# Nanobody substitutions at an acylphosphatase surface

How can one binder accommodate greasy side chains, amides and charges lying side by side? This site on Lactobacillus acylphosphatase mixes all three across helix, strand and loop. Covering hydrophobic groups is generally favorable, but polar groups removed from water need new partners.

All structures and binding effects here are model predictions, and experiments might show otherwise.

Target sequence: METWKLVVSGLVQGVGFRWSVLNYAQSLGINGTVKNNADSTVTIILQADKQTVNSFIQNLPKHISPFAKIENIQAEELPGVEKMHDFHVLY

Starting nanobody: QLQLVESGGGLVQAGGSMRLSCAASGTISRYIMGWHRQAPGKQRELVASIVGLLTIYDDSVKGRFTISRDNTKNTVYLQMNSLKVEDTAVYYCAAWGFNDDEPAYWGQGTQVTVSS

Structure prediction before any mutation:
Amino acid sequence: METWKLVVSGLVQGVGFRWSVLNYAQSLGINGTVKNNADSTVTIILQADKQTVNSFIQNLPKHISPFAKIENIQAEELPGVEKMHDFHVLY
Amino acid sequence: QLQLVESGGGLVQAGGSMRLSCAASGTISRYIMGWHRQAPGKQRELVASIVGLLTIYDDSVKGRFTISRDNTKNTVYLQMNSLKVEDTAVYYCAAWGFNDDEPAYWGQGTQVTVSS
């Protein structure tokens, strides 16, 4: 099981984006976290294989608040992350 | 108005290698980039895509093809190794934004022909 870090830019803070991500990840049974960053981006951590992460990225715009807009996602694998057991918002 | 121009195609013997390039007329760093191919009588199919460091491949090309991008040159590459006759197709570079259901921009295509 891989761990992937997604850094999302765009109109993604203050628009219900993190809650949309939480609901969507939970609906797929994916464990991880979502957090607002100080630079107005959002970090999503997903524990899933490459195909699941790609599907998450491709479908995310259909499952987020209509007030949110994704401009870019930067994806990278994180090595050595311990297994998570749920999906939750970090502050 | 992102324009995409493929190059590097041609005739190659089975088992050989070929590198395709896709030059973009503008900044590609904010797009999902991919390569599609269309064999005679078949539908166009995704071969590989790249977003950030995440690369995805069709099962038929895993381990043989490698997609990469150089954002400073606005260029995407497809390295094709261990080529097979069934890889013969027109290869298209494509780009789409994260809110697009399908590619917004396509190249004109470059022919790859693999002979036995």

Numbering is sequential along each chain, with no antibody scheme applied. Each candidate is compared with the parent sequence, the best design so far. CDR1, CDR2 and CDR3 are the nanobody's binding loops.

## I56W and F98L

The binder's Ile56, in CDR2, rests on the target's helical Lys50, Gln51 and Asn54. Its Phe98, in CDR3, lies against target Ile57, Ile70, Asn72 and Ile73. With I56W and F98L, should we expect improvement?

No, expect a steep decline, with no reliable binding pose. Neither substitution can be singled out from this pair.

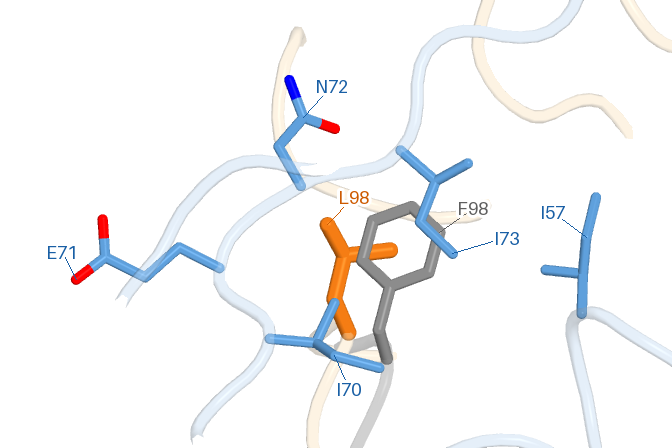
F98L on the parent's pose near target Ile57, Ile70 and Ile73, with the old side chain gray, the new orange and the target blue. Only one of the repeated predictions is pictured each time, with dashes for its possible hydrogen bonds; the discussion ignores those that don't recur across predictions.

## I56F

Here only the binder's Ile56, on the target helix, changes. How should I56F rank against the parent sequence?

Far below it in predicted binding, and without a dependable pose. A rigid ring may fit poorly against the helix.

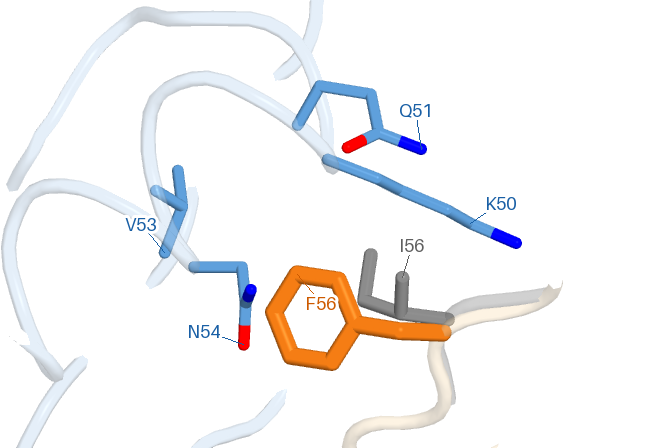
I56F on the parent's pose, beside target Lys50, Gln51 and Asn54.

## S49K and L53E

In CDR2, Ser49 grazes target Asn54, while Leu53 meets target Glu76 and shares a backbone hydrogen bond with target Ala75. Is it fair to say that S49K with L53E outperforms the parent sequence?

No, it is predicted to underperform badly, and its placement is uncertain. Lysine might crowd the interface, or glutamate might repel target Glu76.

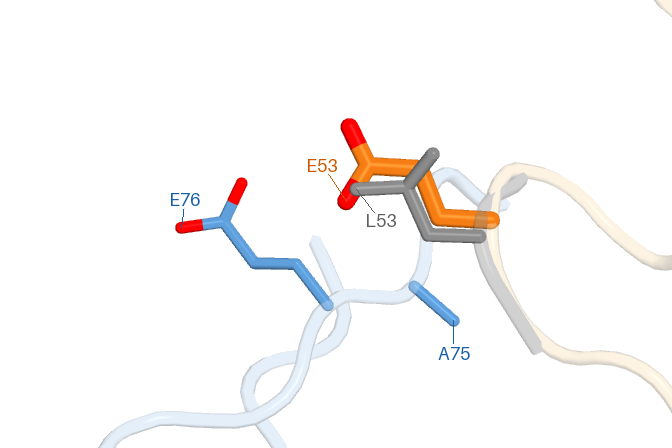
L53E on the parent's pose, beside target Ala75 and Glu76.

## G52A

Gly52 of CDR2 just reaches target Ala75. Does G52A tend to improve or spoil binding?

It is predicted to spoil it severely, leaving no convincing complex. The loop may need glycine's small size or unusual backbone angles.

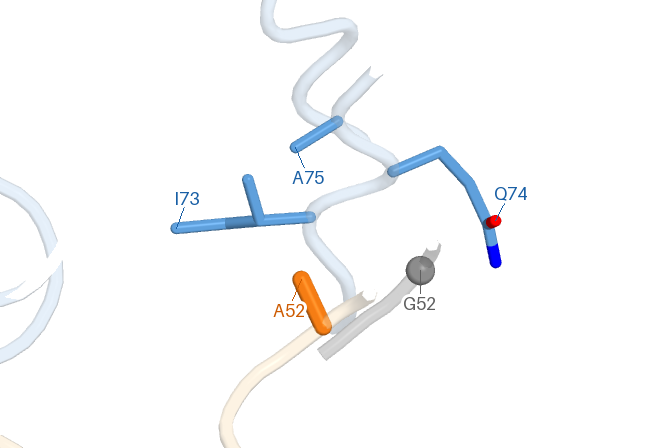
G52A beside target Ile73, Gln74 and Ala75.

## R30L and G52W

Arg30 of CDR1 brushes target Glu71 and Asn72, and the binder's Gly52 sits by target Ala75. Should R30L with G52W be avoided?

Yes, predicted binding drops sharply and the pose is unresolved. Since even alanine fares poorly at 52, tryptophan is a plausible cause, though R30L may contribute.

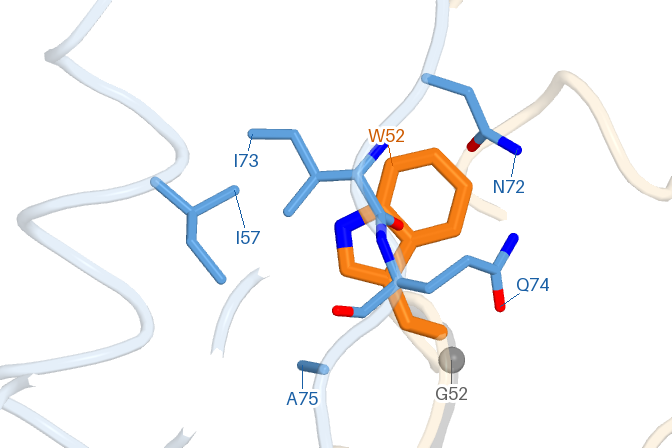
G52W on the parent's pose, near target Ile57, Ile73 and Ala75.

## W96Y

Trp96 of CDR3 hydrogen-bonds to target Gln58. Does W96Y strengthen binding?

No, modelled binding gets much weaker, with no trustworthy pose. Tyrosine's hydroxyl may be poorly placed to replace the indole's hydrogen bond.

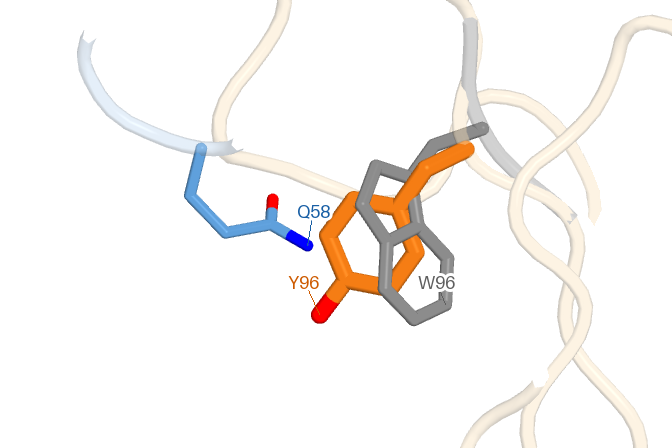
W96Y on the parent's pose, beside target Gln58.

## F98L

The binder's Phe98 covers three target isoleucines and Asn72. Should we expect F98L alone to help?

No, expect a large decline and no settled pose. Leucine is hydrophobic too, but probably covers this patch less fully than a broad ring.

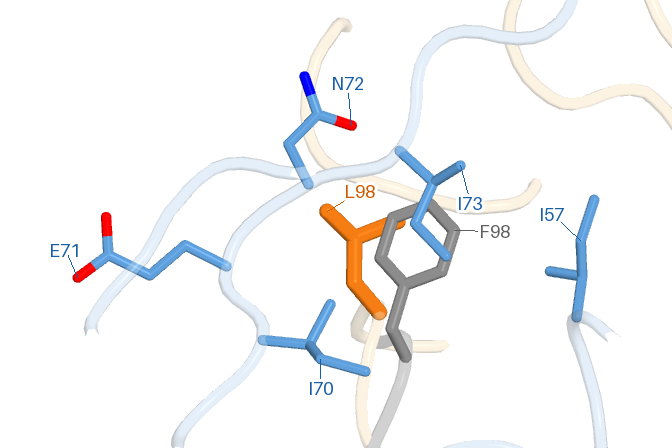
F98L on the parent's pose, near target Ile57, Ile70 and Ile73.

## I56Q and F98M

This candidate replaces the binder's Ile56, on the helix, and Phe98, on the isoleucine patch. Where should I56Q with F98M rank?

Far below the parent sequence, the prediction says, without a clear binding arrangement. Added polarity at 56 or the missing ring at 98 could each weaken packing.

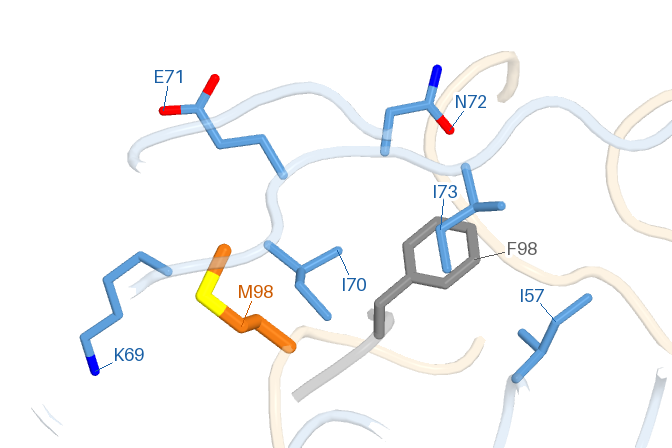
F98M on the parent's pose, near target Ile57, Ile70 and Ile73.

## D101G

Asp101 of CDR3 forms a salt bridge with target Lys62. Does D101G outperform the parent sequence?

No, it is predicted to fall far short and cannot be placed reliably. Glycine removes the charge and may also loosen the loop.

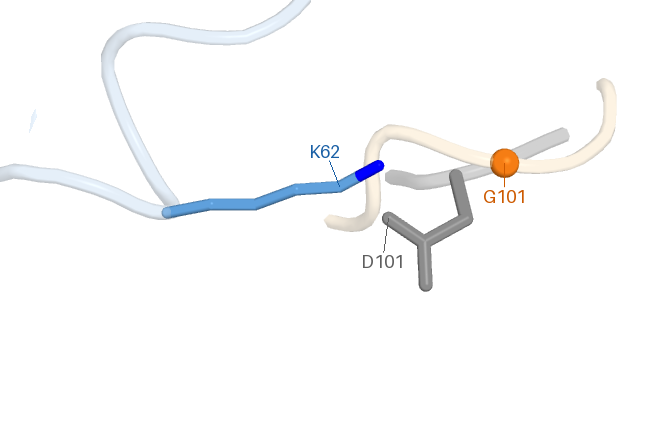
D101G on the parent's pose, beside target Lys62.

## V51I and L54W

In CDR2, Val51 lightly touches target Ile57, Ile73 and Ala75, while Leu54 nestles against target Trp4, Lys50, Val53 and Asn54. Would V51I with L54W improve or spoil binding?

The pair is expected to spoil it greatly, and no firm pose emerges. Both add bulk, so either might crowd the interface.

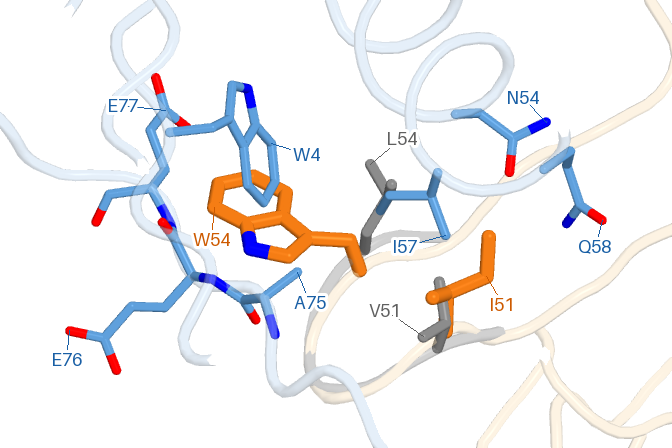
V51I and L54W on the parent's pose, near target Trp4, Asn54, Ile57 and Ala75.

## T55P

Thr55 of CDR2 makes only glancing contact with target Lys50. Should T55P be avoided in this parent sequence?

Yes, computed binding falls steeply and the pose is doubtful. Proline restricts the backbone, perhaps misaligning its present neighbors.

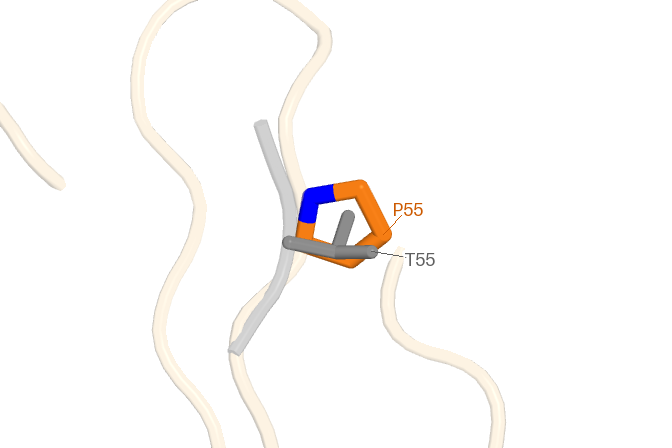
T55P overlaid on the parent's pose.

## D101P

The binder's Asp101 pairs with target Lys62. Does D101P strengthen binding?

Yes, predicted binding strengthens, and D101P enters the parent sequence. Pro101 makes no steady target contact, so contacts do not explain the gain. Glycine and proline both remove the salt bridge, and their opposite outcomes suggest that CDR3 benefits from stiffness here.

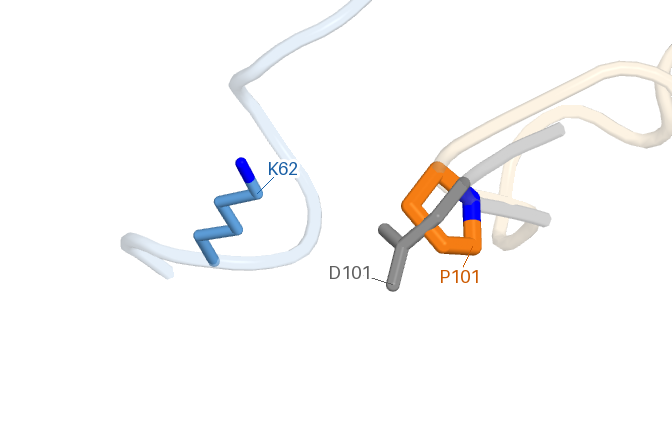
D101P beside target Lys62.

## W96Q

In the new parent sequence, Trp96 only skims target Gln58. If we introduce W96Q, should the binder improve?

Yes, improvement is expected, and W96Q is kept. Gln96 hydrogen-bonds to the backbone of target Gln58. The binder's Ile32 gains packing on target Ile57 and Gln58, as does its Asn99 on target Ile70. A slim, flexible amide may permit a closer fit than either aromatic residue, although tyrosine is tested only in the earlier parent.

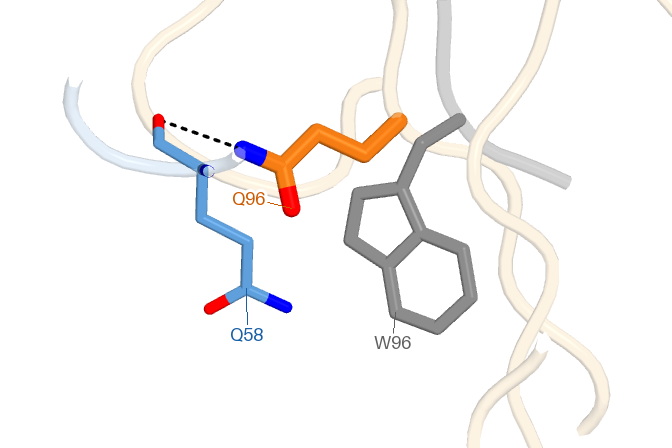
W96Q beside target Gln58.

## T55P with the altered CDR3

The binder's Thr55 still scarcely reaches target Lys50. How should T55P rank against the present parent sequence?

Far below it in predicted binding, again lacking a credible pose. The CDR3 substitutions apparently do not help CDR2 accommodate proline.

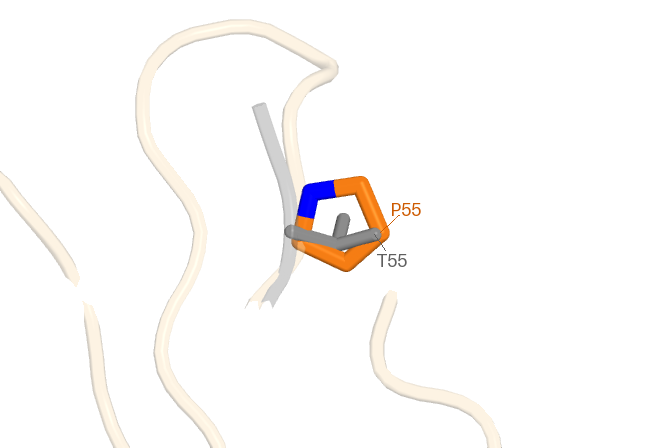
T55P overlaid on the parent's pose.

## I56K and N99M

The binder's Ile56 lies on the helix, while Asn99 of CDR3 touches target Ile70 and hydrogen-bonds to its backbone. Can we say that I56K with N99M outperforms the parent sequence?

No, it is predicted to do far worse, with its position undetermined. Lysine may repel target Lys50, and methionine's side chain cannot donate a hydrogen bond; either could matter.

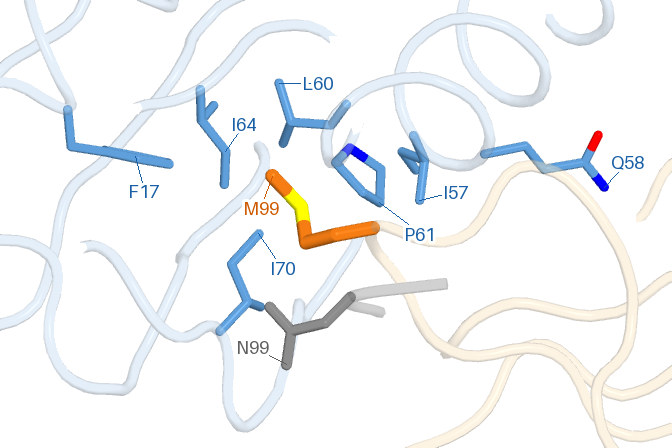
N99M on the parent's pose, near target Pro61, Ile64 and Ile70.

## T55P and I56L

The binder's Thr55 grazes target Lys50, and its Ile56 contacts target Lys50, Gln51 and Asn54. Do T55P and I56L together tend to improve or spoil binding?

They are predicted to improve it, and both are carried forward. Pro55 now packs against target Lys50, while Leu56 covers Gln51 and Asn54. The binder's Ser49 hydrogen-bonds to target Gln58, its Val51 meets target Ile57, and its Leu54 gains a backbone hydrogen bond to target Asn54. Its Leu53 releases target Ala75 and Glu76.

Because T55P alone fares badly in the same parent, leucine appears to accommodate the proline, perhaps by branching farther from the backbone than isoleucine. I56L alone is untested.

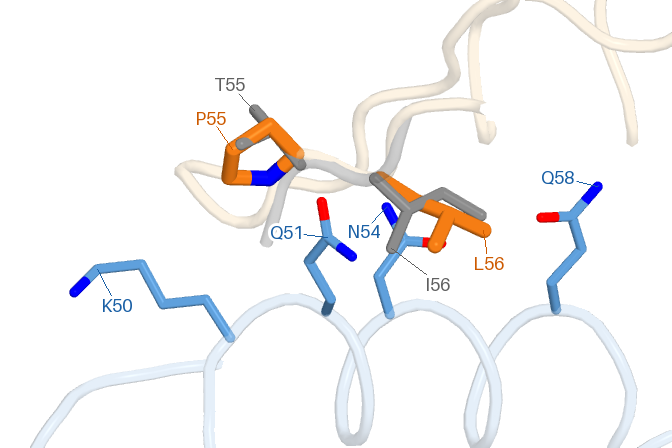
T55P and I56L near target Lys50, Gln51, Asn54 and Gln58, with the old binder laid onto the new pose.

## F98L and P101D

The binder's Phe98 covers the isoleucine patch, and its Pro101 now leans on target Lys62. Should F98L with P101D be avoided?

Yes, predicted binding drops heavily. Leu98 keeps three target partners but loses Ile57, Asp101 touches target Lys62 without a salt bridge, and the binder's Gln96 loses a hydrogen bond to target Gln58. Shorter reach and a looser loop may both contribute.

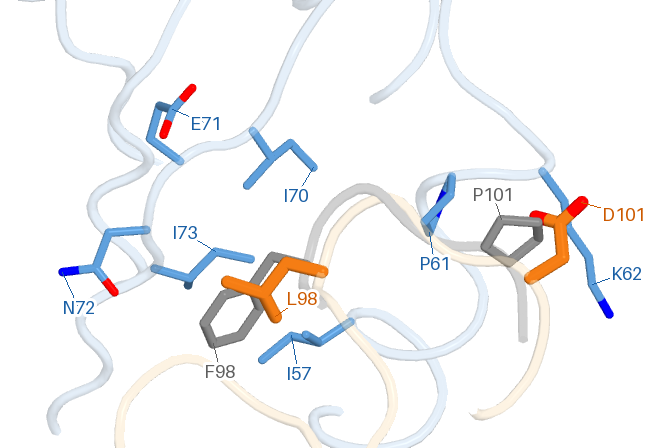
F98L and P101D near target Ile57, Lys62, Ile70 and Ile73.

## L54F

The binder's Leu54 sits against target Trp4, Lys50, Val53 and Asn54. Does L54F strengthen binding?

No, modelled binding is much weaker. Phe54 keeps those contacts and the backbone hydrogen bond, and adds target Leu6, Ile57 and Ala75, so lost contacts are not the explanation. The ring may fit only at the cost of strain.

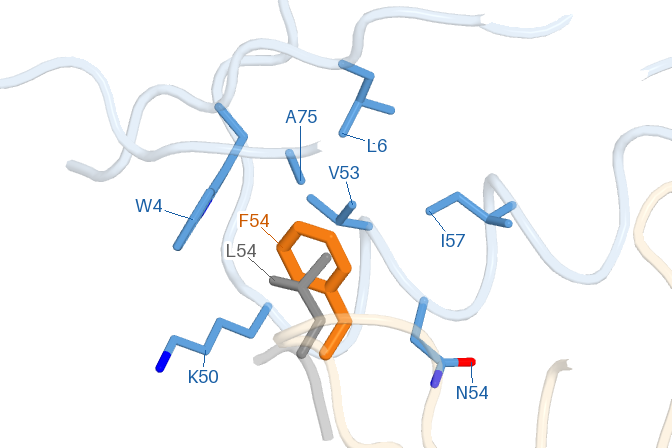
L54F among target Trp4, Leu6, Val53, Ile57 and Ala75.

## What this target wants from a binder

The best candidate carries T55P, I56L, W96Q and D101P. It ranks far above the start in predicted binding and has a confidently modelled interface.

Final sequence: QLQLVESGGGLVQAGGSMRLSCAASGTISRYIMGWHRQAPGKQRELVASIVGLLPLYDDSVKGRFTISRDNTKNTVYLQMNSLKVEDTAVYYCAAQGFNDPEPAYWGQGTQVTVSS

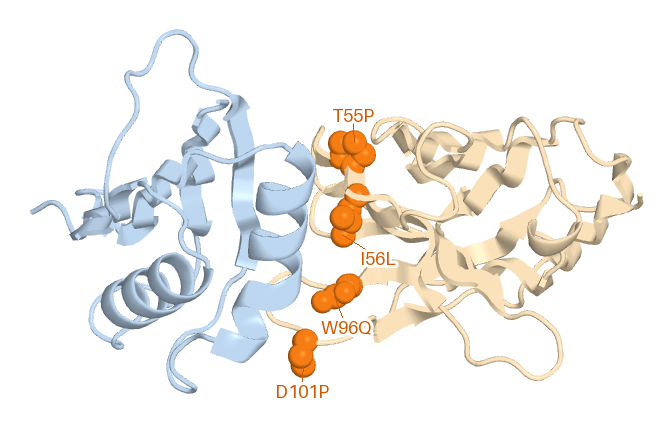
The final complex, with the target pale blue, the binder pale orange and the substituted side chains as orange spheres.

Along the target helix, the predictions favor aliphatic packing from the binder's Ile32, Val51 and Leu54, with Pro55 and Leu56 as a pair. Polar partners meet the helix's amides: the binder's Ser49 hydrogen-bonds to target Asn54 and Gln58, and its Tyr57 backbone to target Gln51.

In CDR3, they favor aromatic Phe98 on the isoleucine patch and amides at 96 and 99 that reach the target's backbone. Proline is preferred at 101, with the binder's Glu102 supplying a salt bridge to target Lys62.

They argue against aromatic rings at binder positions 54 and 56, replacing Gly52 or Phe98, tyrosine at 96, glycine at 101, and proline at 55 while isoleucine remains at 56.